Researcher: The site on this LAGLIDADG homing endonuclease from Rhizoctonia solani mixes greasy side chains with polar groups and exposed backbone. How can a helical minibinder cover the first without leaving the others short of hydrogen bonds?

The target sequence is MEIFSELFIFSLIPIKPDEDKPQRRLKRAEQAAFSLSPELTGILVGLFLGDLYVQKRKPQWNPTLKFKQGIINSQYLMHLYGLFQSYCPSAPKVHVGAPNKITGKINSYIAFHSYSLSCFNELYDLFYPNGKKVVPQNIGDLLTPSGLCYWICDDGYWDDNATFLCTNAFSLEEVNLLVKVLADKFNLKCSILRQKNGYVIRISSYSMPHLHTLVGSIIPPMMQYKVFGKS

The starting binder is DEEEEEEALEEFRRMQMEFQLMKEAYQKEEERIKASGSKGVREELRELKEMWERFMRNFLRRMRRFMRKHPEFMKKLFHKYLQ

Predicted starting complex, target first:
């Protein structure tokens, strides 16, 4: 397929390579000037439950958000950049990873990161009370339909007419808390399934119509299969 | 008006950037897979091609929606192209 024919419209306006954002570490006053909308805060809760890496190198420094996806999920990574681009110094880049220690395989990935910003501290402190990610006890207060949506985008999969959530990074106690929140706050009937590498949450097929009312208009197109199945 | 034209230009430039990055991602991953020598190279390439085809369908749909939303921007753009 000829790439040139689909690009002719884009050649009519030059690519703008230098929309200047500071490439340096921001000053403390600049870091404090950023804020999160309630909508982005809700989305971040879901991403904190999911794949997002949040780095705080020193206690006195503000956290940085680090977004990384395999190439197969590049569309989803680009969608996330669209949501957070004003918090970031640079557009996503394709990277060549280090060889896998066991297989020798080299994996490419796509990634971007945020500035170090004070507006990330509140969620960081809740999810990383001792530097390790946990499910906060007040997760029921934090989790919104948008958060649920993006948690599914990160950790969800579709199987047997139902949405599942991978929770192998969390303890059984934490998984039980999440199931209770899904039931009590979102009226989603769930079960916990034991897997070789931990636990997964199954959202009942009976709950799928209600899940669709909660997240169906929010979920980005490339991830819709996780709640609607493949077409 | 000027605000609508700026919004259209910003959206257009975002689509350019996304297309460029996806093309680069596809090309680099294709090269990595072909060079890996692993079992399942054929299946990995098929999976990557399916990802690219899904991206292109969704991207063209987005482009069509953009063109319908911004007819004056497109009119000016095509006028410039035909010159």
């Amino acid at each position: 397929m000829e790439i040139f024919s689909e690009l002719f419209i884009f050649s009519l306006i030059p690519i703008k390579p230098d929309e200047d954002k500071p490439q340096r570490r921001l000053k403390r006053a600049e870091q404090a000037a950023f804020s999160l909308s309630p909508e982005l805060t809700g989305i971040l809760v879901g991403l904190f439950l999911g794949d997002l890496y949040v780095q705080k190198r020193k206690p006195q420094w503000n956290p940085t958000l680090k977004f990384k996806q395999g190439i197969i999920n590049s569309q989803y990574l680009m969608h996330l950049y669209g949501l957070f681009q004003s918090y970031c110094p640079s557009a996503p880049k394709v990277h060549v990873g280090a060889p896998n220690k066991i297989t020798g395989k080299i994996n490419s990935y796509i990634a971007f990161h945020s500035y170090s910003l004070s507006c990330f501290n509140e969620l960081y402190d809740l999810f990383y009370p001792n530097g390790k990610k946990v499910v906060p006890q007040n997760i029921g207060d934090l989790l919104t339909p948008s958060g649920l949506c993006y948690w599914i985008c990160d950790d969800g999969y579709w199987d047997d007419n139902a949405t599942f959530l991978c929770t192998n990074a969390f303890s059984l106690e934490e998984v039980n808390l999440l199931v209770k929140v899904l039931a009590d706050k979102f009226n989603l009937k769930c079960s916990i399934l034991r897997q070789k590498n931990g636990y997964v949450i199954r959202i009942s097929s009976y709950s799928m119509p209600h899940l669709h009312t909660l997240v169906g208009s929010i979920i980005p197109p490339m991830m819709q299969y996780k709640v609607f199945g493949k077409s | 008006d000027e605000e609508e034209e700026e919004e259209a230009l910003e959206e257009f430039r975002r689509m350019q950037m996304e297309f460029q990055l996806m093309k680069e991602a596809y090309q680099k991953e294709e090269e990595r897979i072909k060079a890996s020598g692993s079992k399942g190279v054929r299946e990995e390439l098929r999976e990557l091609k399916e990802m690219w085809e899904r991206f292109m369908r969704n991207f063209l749909r987005r482009m069509r929606r953009f063109m319908r939303k911004h007819p004056e921007f497109m009119k000016k753009l095509f006028h410039k192209y035909l010159q």

Modeller: Its long first helix lies across the site, with two more helices alongside. All structures and binding changes here come from a computational model assessing predicted interfaces, not from measurement.

Researcher: What about E18I/L48P? Binder E18 rests against target M78, while L48 only grazes target I71 and I72.

Modeller: The variant is expected to reduce affinity and is dropped. It has no reliable placement on the target. Proline could disrupt the second helix, but either replacement may be responsible.

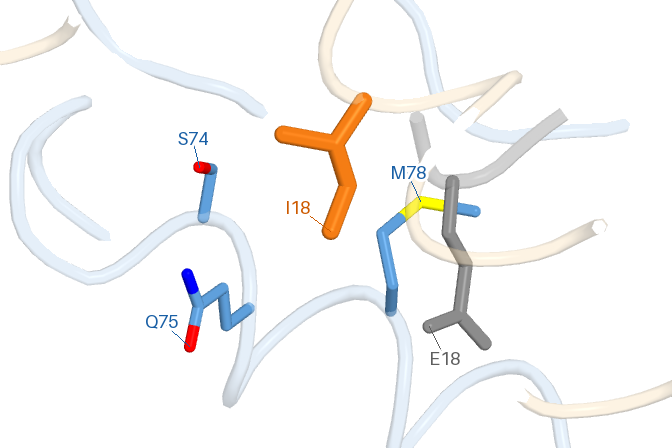
E18I near target S74, Q75 and M78, with the old side chain gray, the new one orange and target residues blue. Throughout, dashed lines are the polar contacts of just the one model drawn; only those that persist from model to model count as bonds in the text.

Researcher: And F19Y/M63L? Binder F19 touches target L7 and F10, and M63 touches target I9 and F10.

Modeller: The calculation favors it, making it the working design. Y19 keeps the same partners, while L63 meets target E6 and I9. Tyrosine preserves the ring and leucine is less flexible than methionine, so either may suit this oily patch.

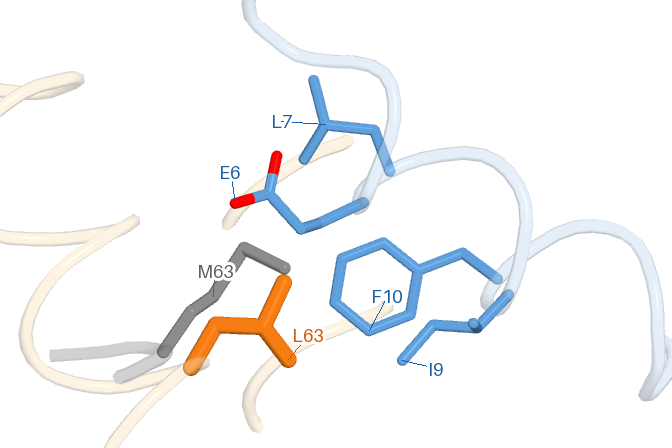
M63L beside target E6, L7, I9 and F10.

Researcher: R13Q/R54M? Binder R13 hydrogen-bonds to the target's P14 backbone and lies against its K16. R54 brushes target Q75.

Modeller: That is expected to be a weaker binder, so both arginines stay. M54 reaches target M222, and Q13 still touches K16 but loses the backbone bond, a plausible cost of its shorter reach.

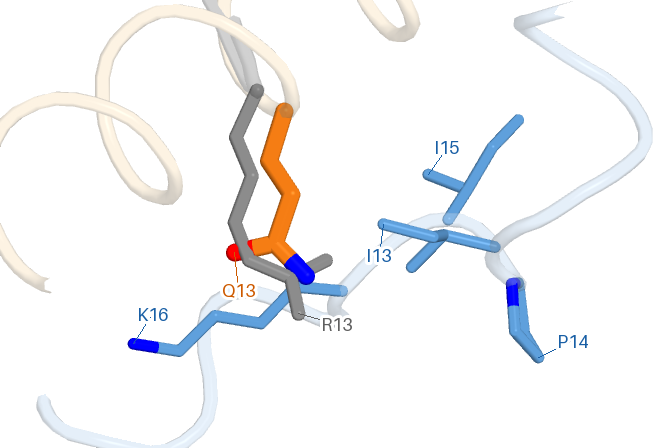
R13Q beside target I13, P14, I15 and K16.

Researcher: In the second helix, W52 contacts target M1 and L60 contacts target F4. How does W52Y/L60W fare?

Modeller: It is far less likely to bind, by the model, and is discarded. No dependable pose emerges. Tryptophan may crowd the space leucine fills, though the change at 52 could also matter.

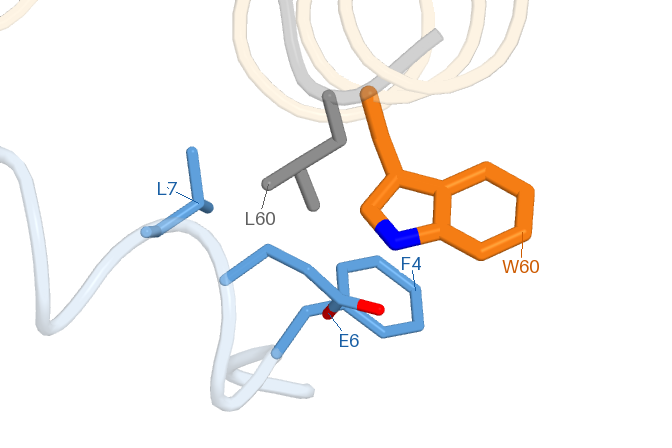
L60W near target F4, E6 and L7.

Researcher: Consider F12M/M22Q. Binder F12 nestles among target I9, F10 and I13, and M22 meets target S74 and Q75.

Modeller: The calculation strongly disfavors it, and the working design stands. With the pose uncertain, I can only suspect that a flexible chain fills that hydrophobic cluster less well than a ring.

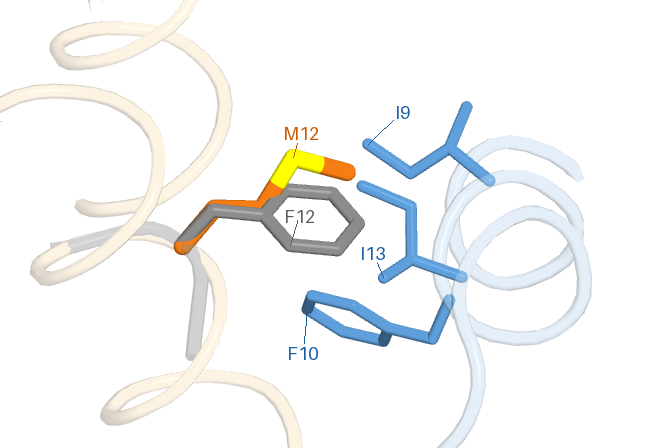
F12M, laid onto the earlier design's pose, with target I9, F10 and I13.

Researcher: What if the pair is F12M/E18Q, changing that same ring and the glutamate on target M78?

Modeller: This is expected to reduce affinity sharply and is also dropped, with no convincing pose. F12M is common to both variants, which casts suspicion on it without isolating it.

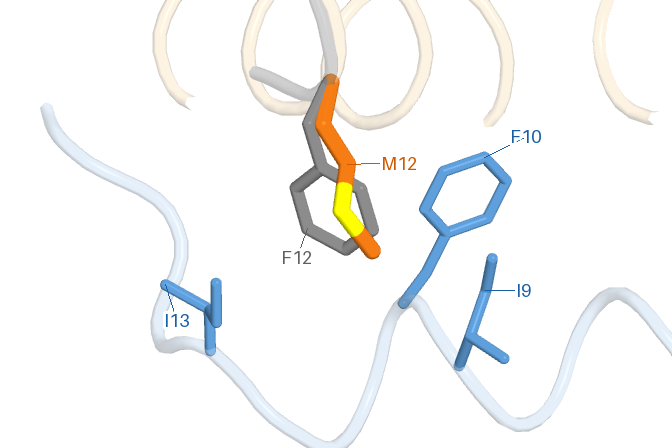
F12M, overlaid on the earlier design's pose, among target I9, F10 and I13.

Researcher: Then E18A alone, trimming the side chain that touches target M78?

Modeller: A much weaker binder is expected, so E18 stays. The model cannot place this variant with confidence. Position 18 evidently matters, which also means E18Q could have contributed to the previous result.

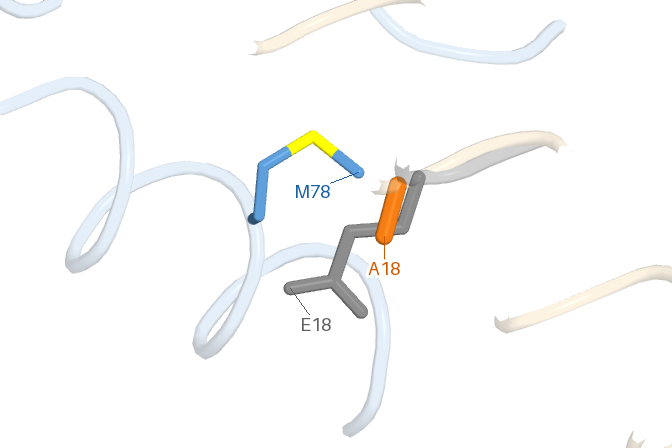
E18A beside target M78.

Researcher: And E18P, at that same contact with target M78?

Modeller: The calculation is about indifferent, and we keep glutamate. P18 still touches M78. Binder M67 gains target E6, and L77 and L82 gain target I9, while F12 and L63 lose contacts there. So the charge seems dispensable, but the contacts don't explain why helix-bending proline is tolerated when alanine is not.

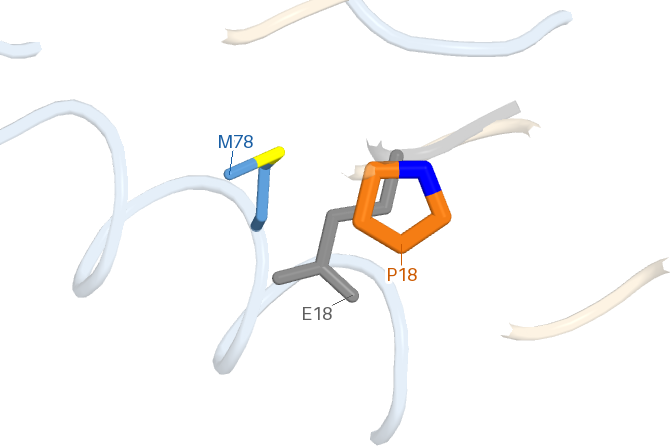
E18P beside target M78.

Researcher: Binder Q20 leans on target I15. What does Q20I do?

Modeller: Expected affinity is essentially unchanged, and it isn't adopted. I20 keeps that contact while binder Q16 loses its own with I15. Extra hydrophobicity alone seems to add little here.

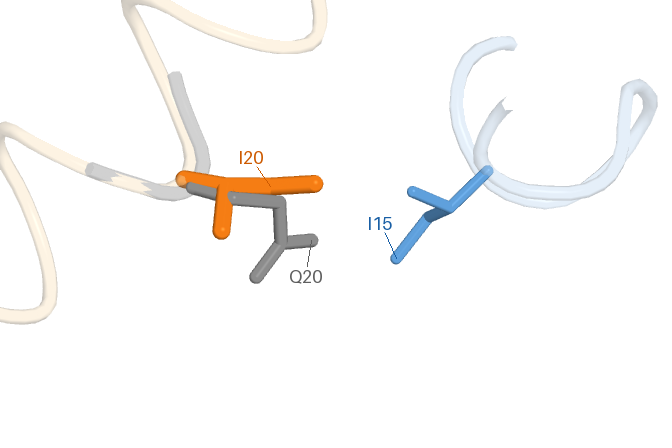
Q20I next to target I15.

Researcher: How about Y19E, where the binder's ring covers target L7 and F10?

Modeller: It is less likely to bind, by the model, so tyrosine remains. The binding mode becomes uncertain, perhaps because a carboxylate is costly to bury against nonpolar side chains.

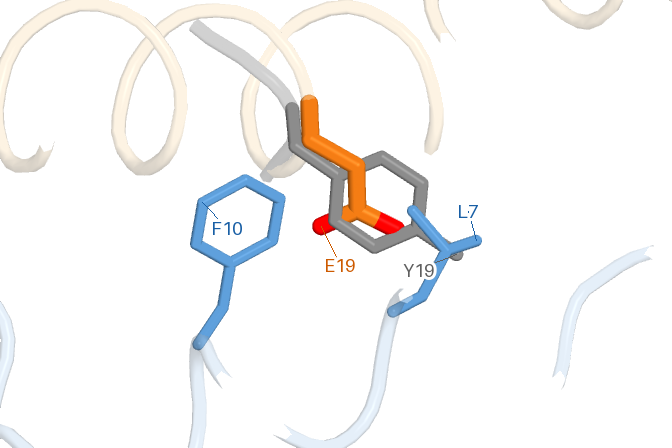
Y19E near target L7 and F10.

Researcher: Binder M15 also touches target F10. M15V?

Modeller: The calculation disfavors it, and methionine stays. There is no trustworthy pose to inspect, but valine is shorter and less comfortable in a helix, and either could hurt.

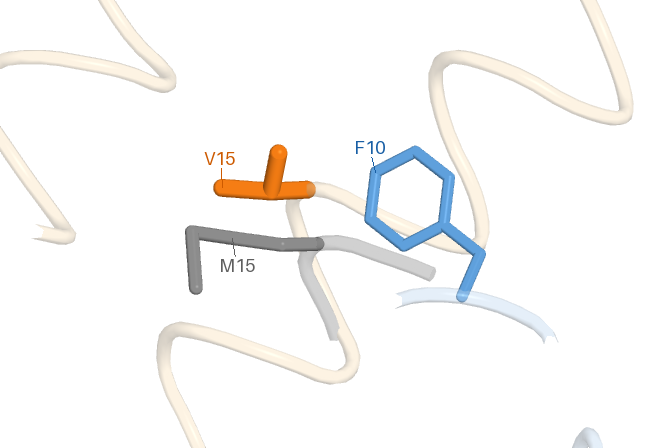
M15V near target F10.

Researcher: What about F59L? That binder ring lies against target L7 and F10.

Modeller: It is expected to enhance affinity and joins the working design. L59 contacts just F10 in this prediction. A smaller hydrophobic group may let neighboring side chains settle better, although the contacts alone don't show why.

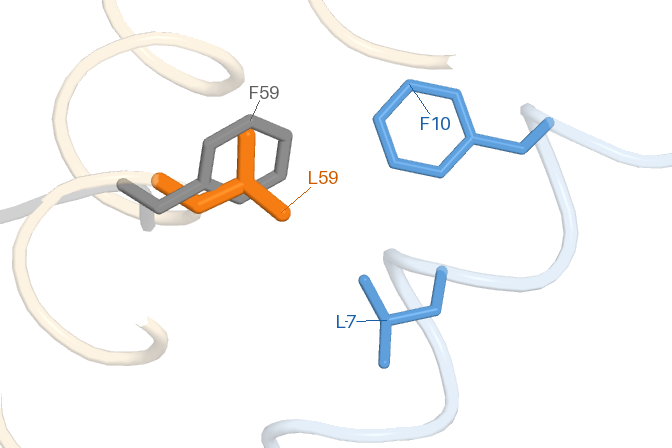
F59L beside target L7 and F10.

Researcher: Take Q20H/M22R. Binder Q20 touches target I15, and M22 now sits against target S74 and M78.

Modeller: This variant is more likely to bind, by the model, and both replacements carry forward. H20 keeps I15 and hydrogen-bonds to the target's F10 backbone. R22 lies along target I71 and S74, bonding to the former's backbone and to the serine. Binder E18 also gains a bond to S74, though L21, K28 and E29 shed contacts. The added hydrogen bonds probably help, but the credit can't be divided.

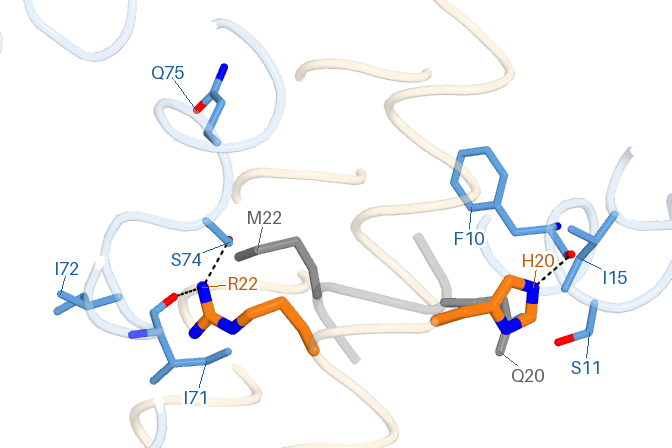
M22R and Q20H with target F10, S11, I15, I71, I72, S74 and Q75.

Researcher: E29K/M56L? Binder E29 is just within reach of target I106, and M56 contacts target F4 and L7.

Modeller: A stronger binder is expected, and it becomes the working design. L56 keeps both partners. K29 rests on I106 and bonds to its backbone, while binder K28 and R32 engage target V96, although F12 loses target I9. Lysine can donate to a backbone carbonyl where glutamate cannot, which may explain part of the pair's gain.

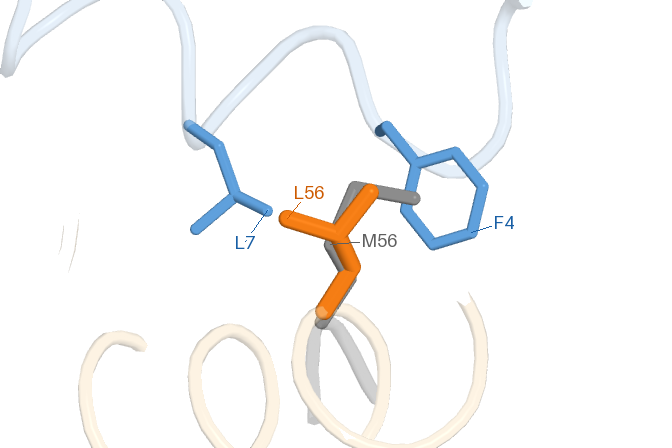
M56L beside target F4 and L7.

Researcher: What happens with R22G, given that arginine's packing and hydrogen bonds at target I71 and S74?

Modeller: The calculation disfavors it heavily, so R22 stays. No clear pose remains. Glycine removes the side chain and tends to loosen a helix, and both probably count.

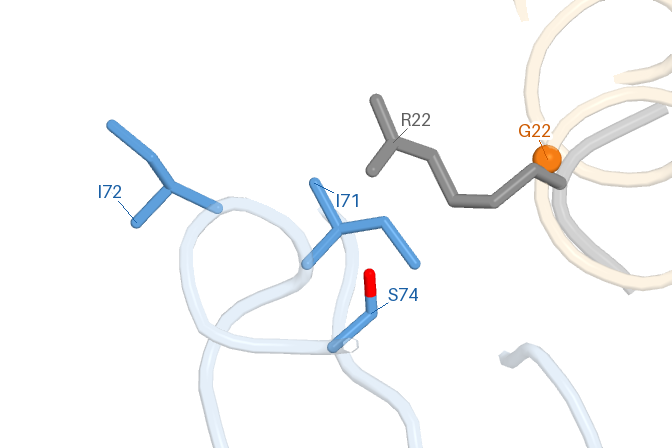
R22G near target I71, I72 and S74.

Researcher: And E18N/Y19G? Binder E18 now bonds to target S74 and the Q75 backbone, touching both and M78. Y19 covers target F10.

Modeller: It is expected to reduce affinity greatly and is set aside. N18 keeps S74 and M78 but loses Q75, and G19 makes no lasting contact. Several binder residues pick up target I9, while R13, R14 and M17 lose contacts. Losing the ring is a likely contributor, consistent with Y19E.

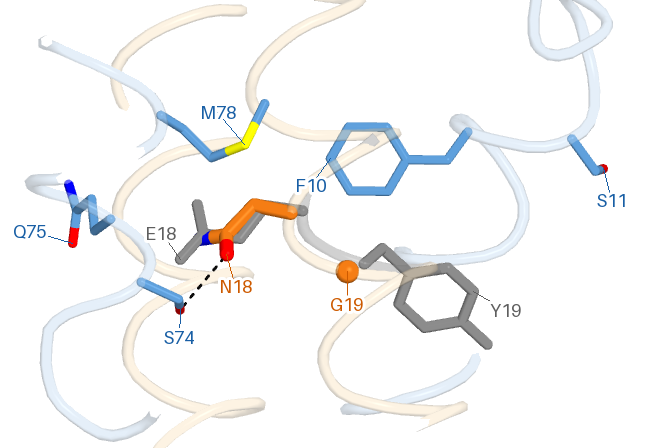
E18N and Y19G with target F10, S11, S74, Q75 and M78.

Researcher: Binder R14 lies against target M78 and G82. How does R14L compare?

Modeller: It is favored by the calculation and enters the working design. L14 touches only G82, while binder E10 gains a hydrogen bond to target Q85 and F12 regains target I9. Glycine leaves the target's helix exposed, and a compact nonpolar group may sit there more easily than arginine.

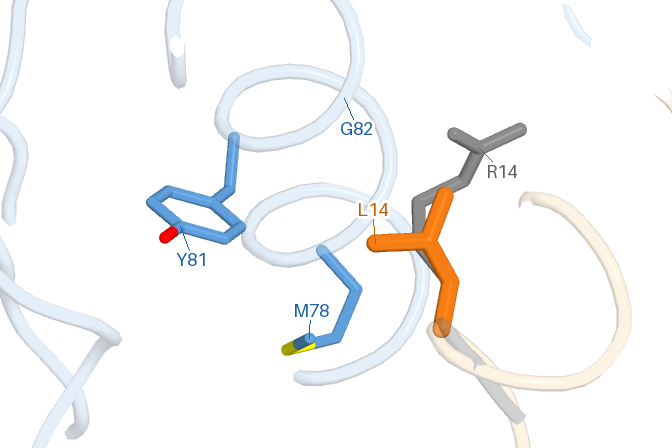
R14L beside target M78, Y81 and G82.

Researcher: D1S/K76R? Neither binder residue has a persistent target contact.

Modeller: It is about as likely to bind, by the model, and isn't kept. The new residues make no stable contact either, which probably explains the indifference.

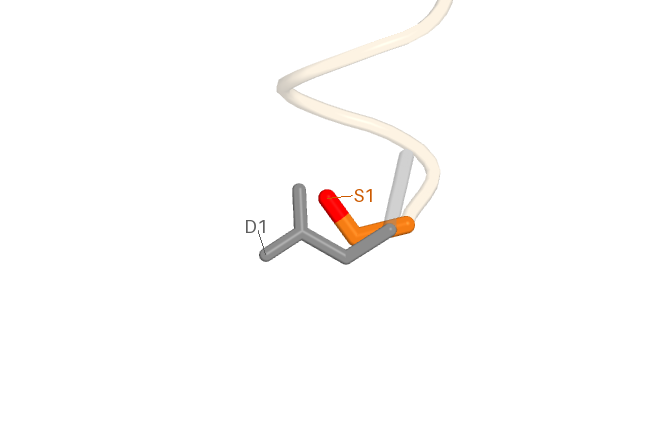
D1S, with no target residue close enough to draw.

Researcher: Which design comes out best?

Modeller: The one carrying R14L/F19Y/Q20H/M22R/E29K/M56L/F59L/M63L. It has a confidently predicted interface and is expected to be a far stronger binder than the start.

Its sequence is DEEEEEEALEEFRLMQMEYHLRKEAYQKKEERIKASGSKGVREELRELKEMWERFLRNLLRRLRRFMRKHPEFMKKLFHKYLQ

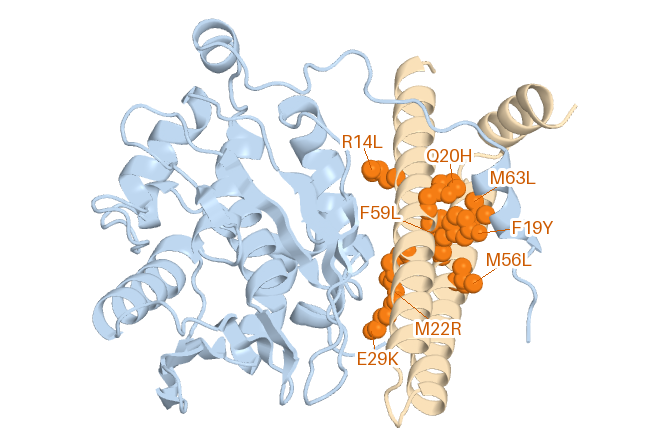
The final complex, with the target pale blue, the binder pale orange and side chains that differ from the start as orange spheres.

Researcher: So what does this target want from a binder?

Modeller: The predictions favor hydrophobic cover around target F10 and its neighbors: binder F12, M15, a ring at 19, and leucines at 56, 59, 60 and 63. Leucine also suits binder position 14, opposite target G82.

Around that cover, they favor polar side chains that reach the target's backbone, as binder R13, Q16, H20, R22, K29 and R32 do, with E18 and R22 also bonding to target S74. Many of these preferences rest on paired replacements or contacts alone, so they are tentative.

The calculation argues against valine at binder position 15, alanine at 18, glutamate at 19 and glycine at 22. Less certainly, it suggests avoiding the loss of the rings at 12 and 19, a shorter side chain at 13, or extra bulk at 60.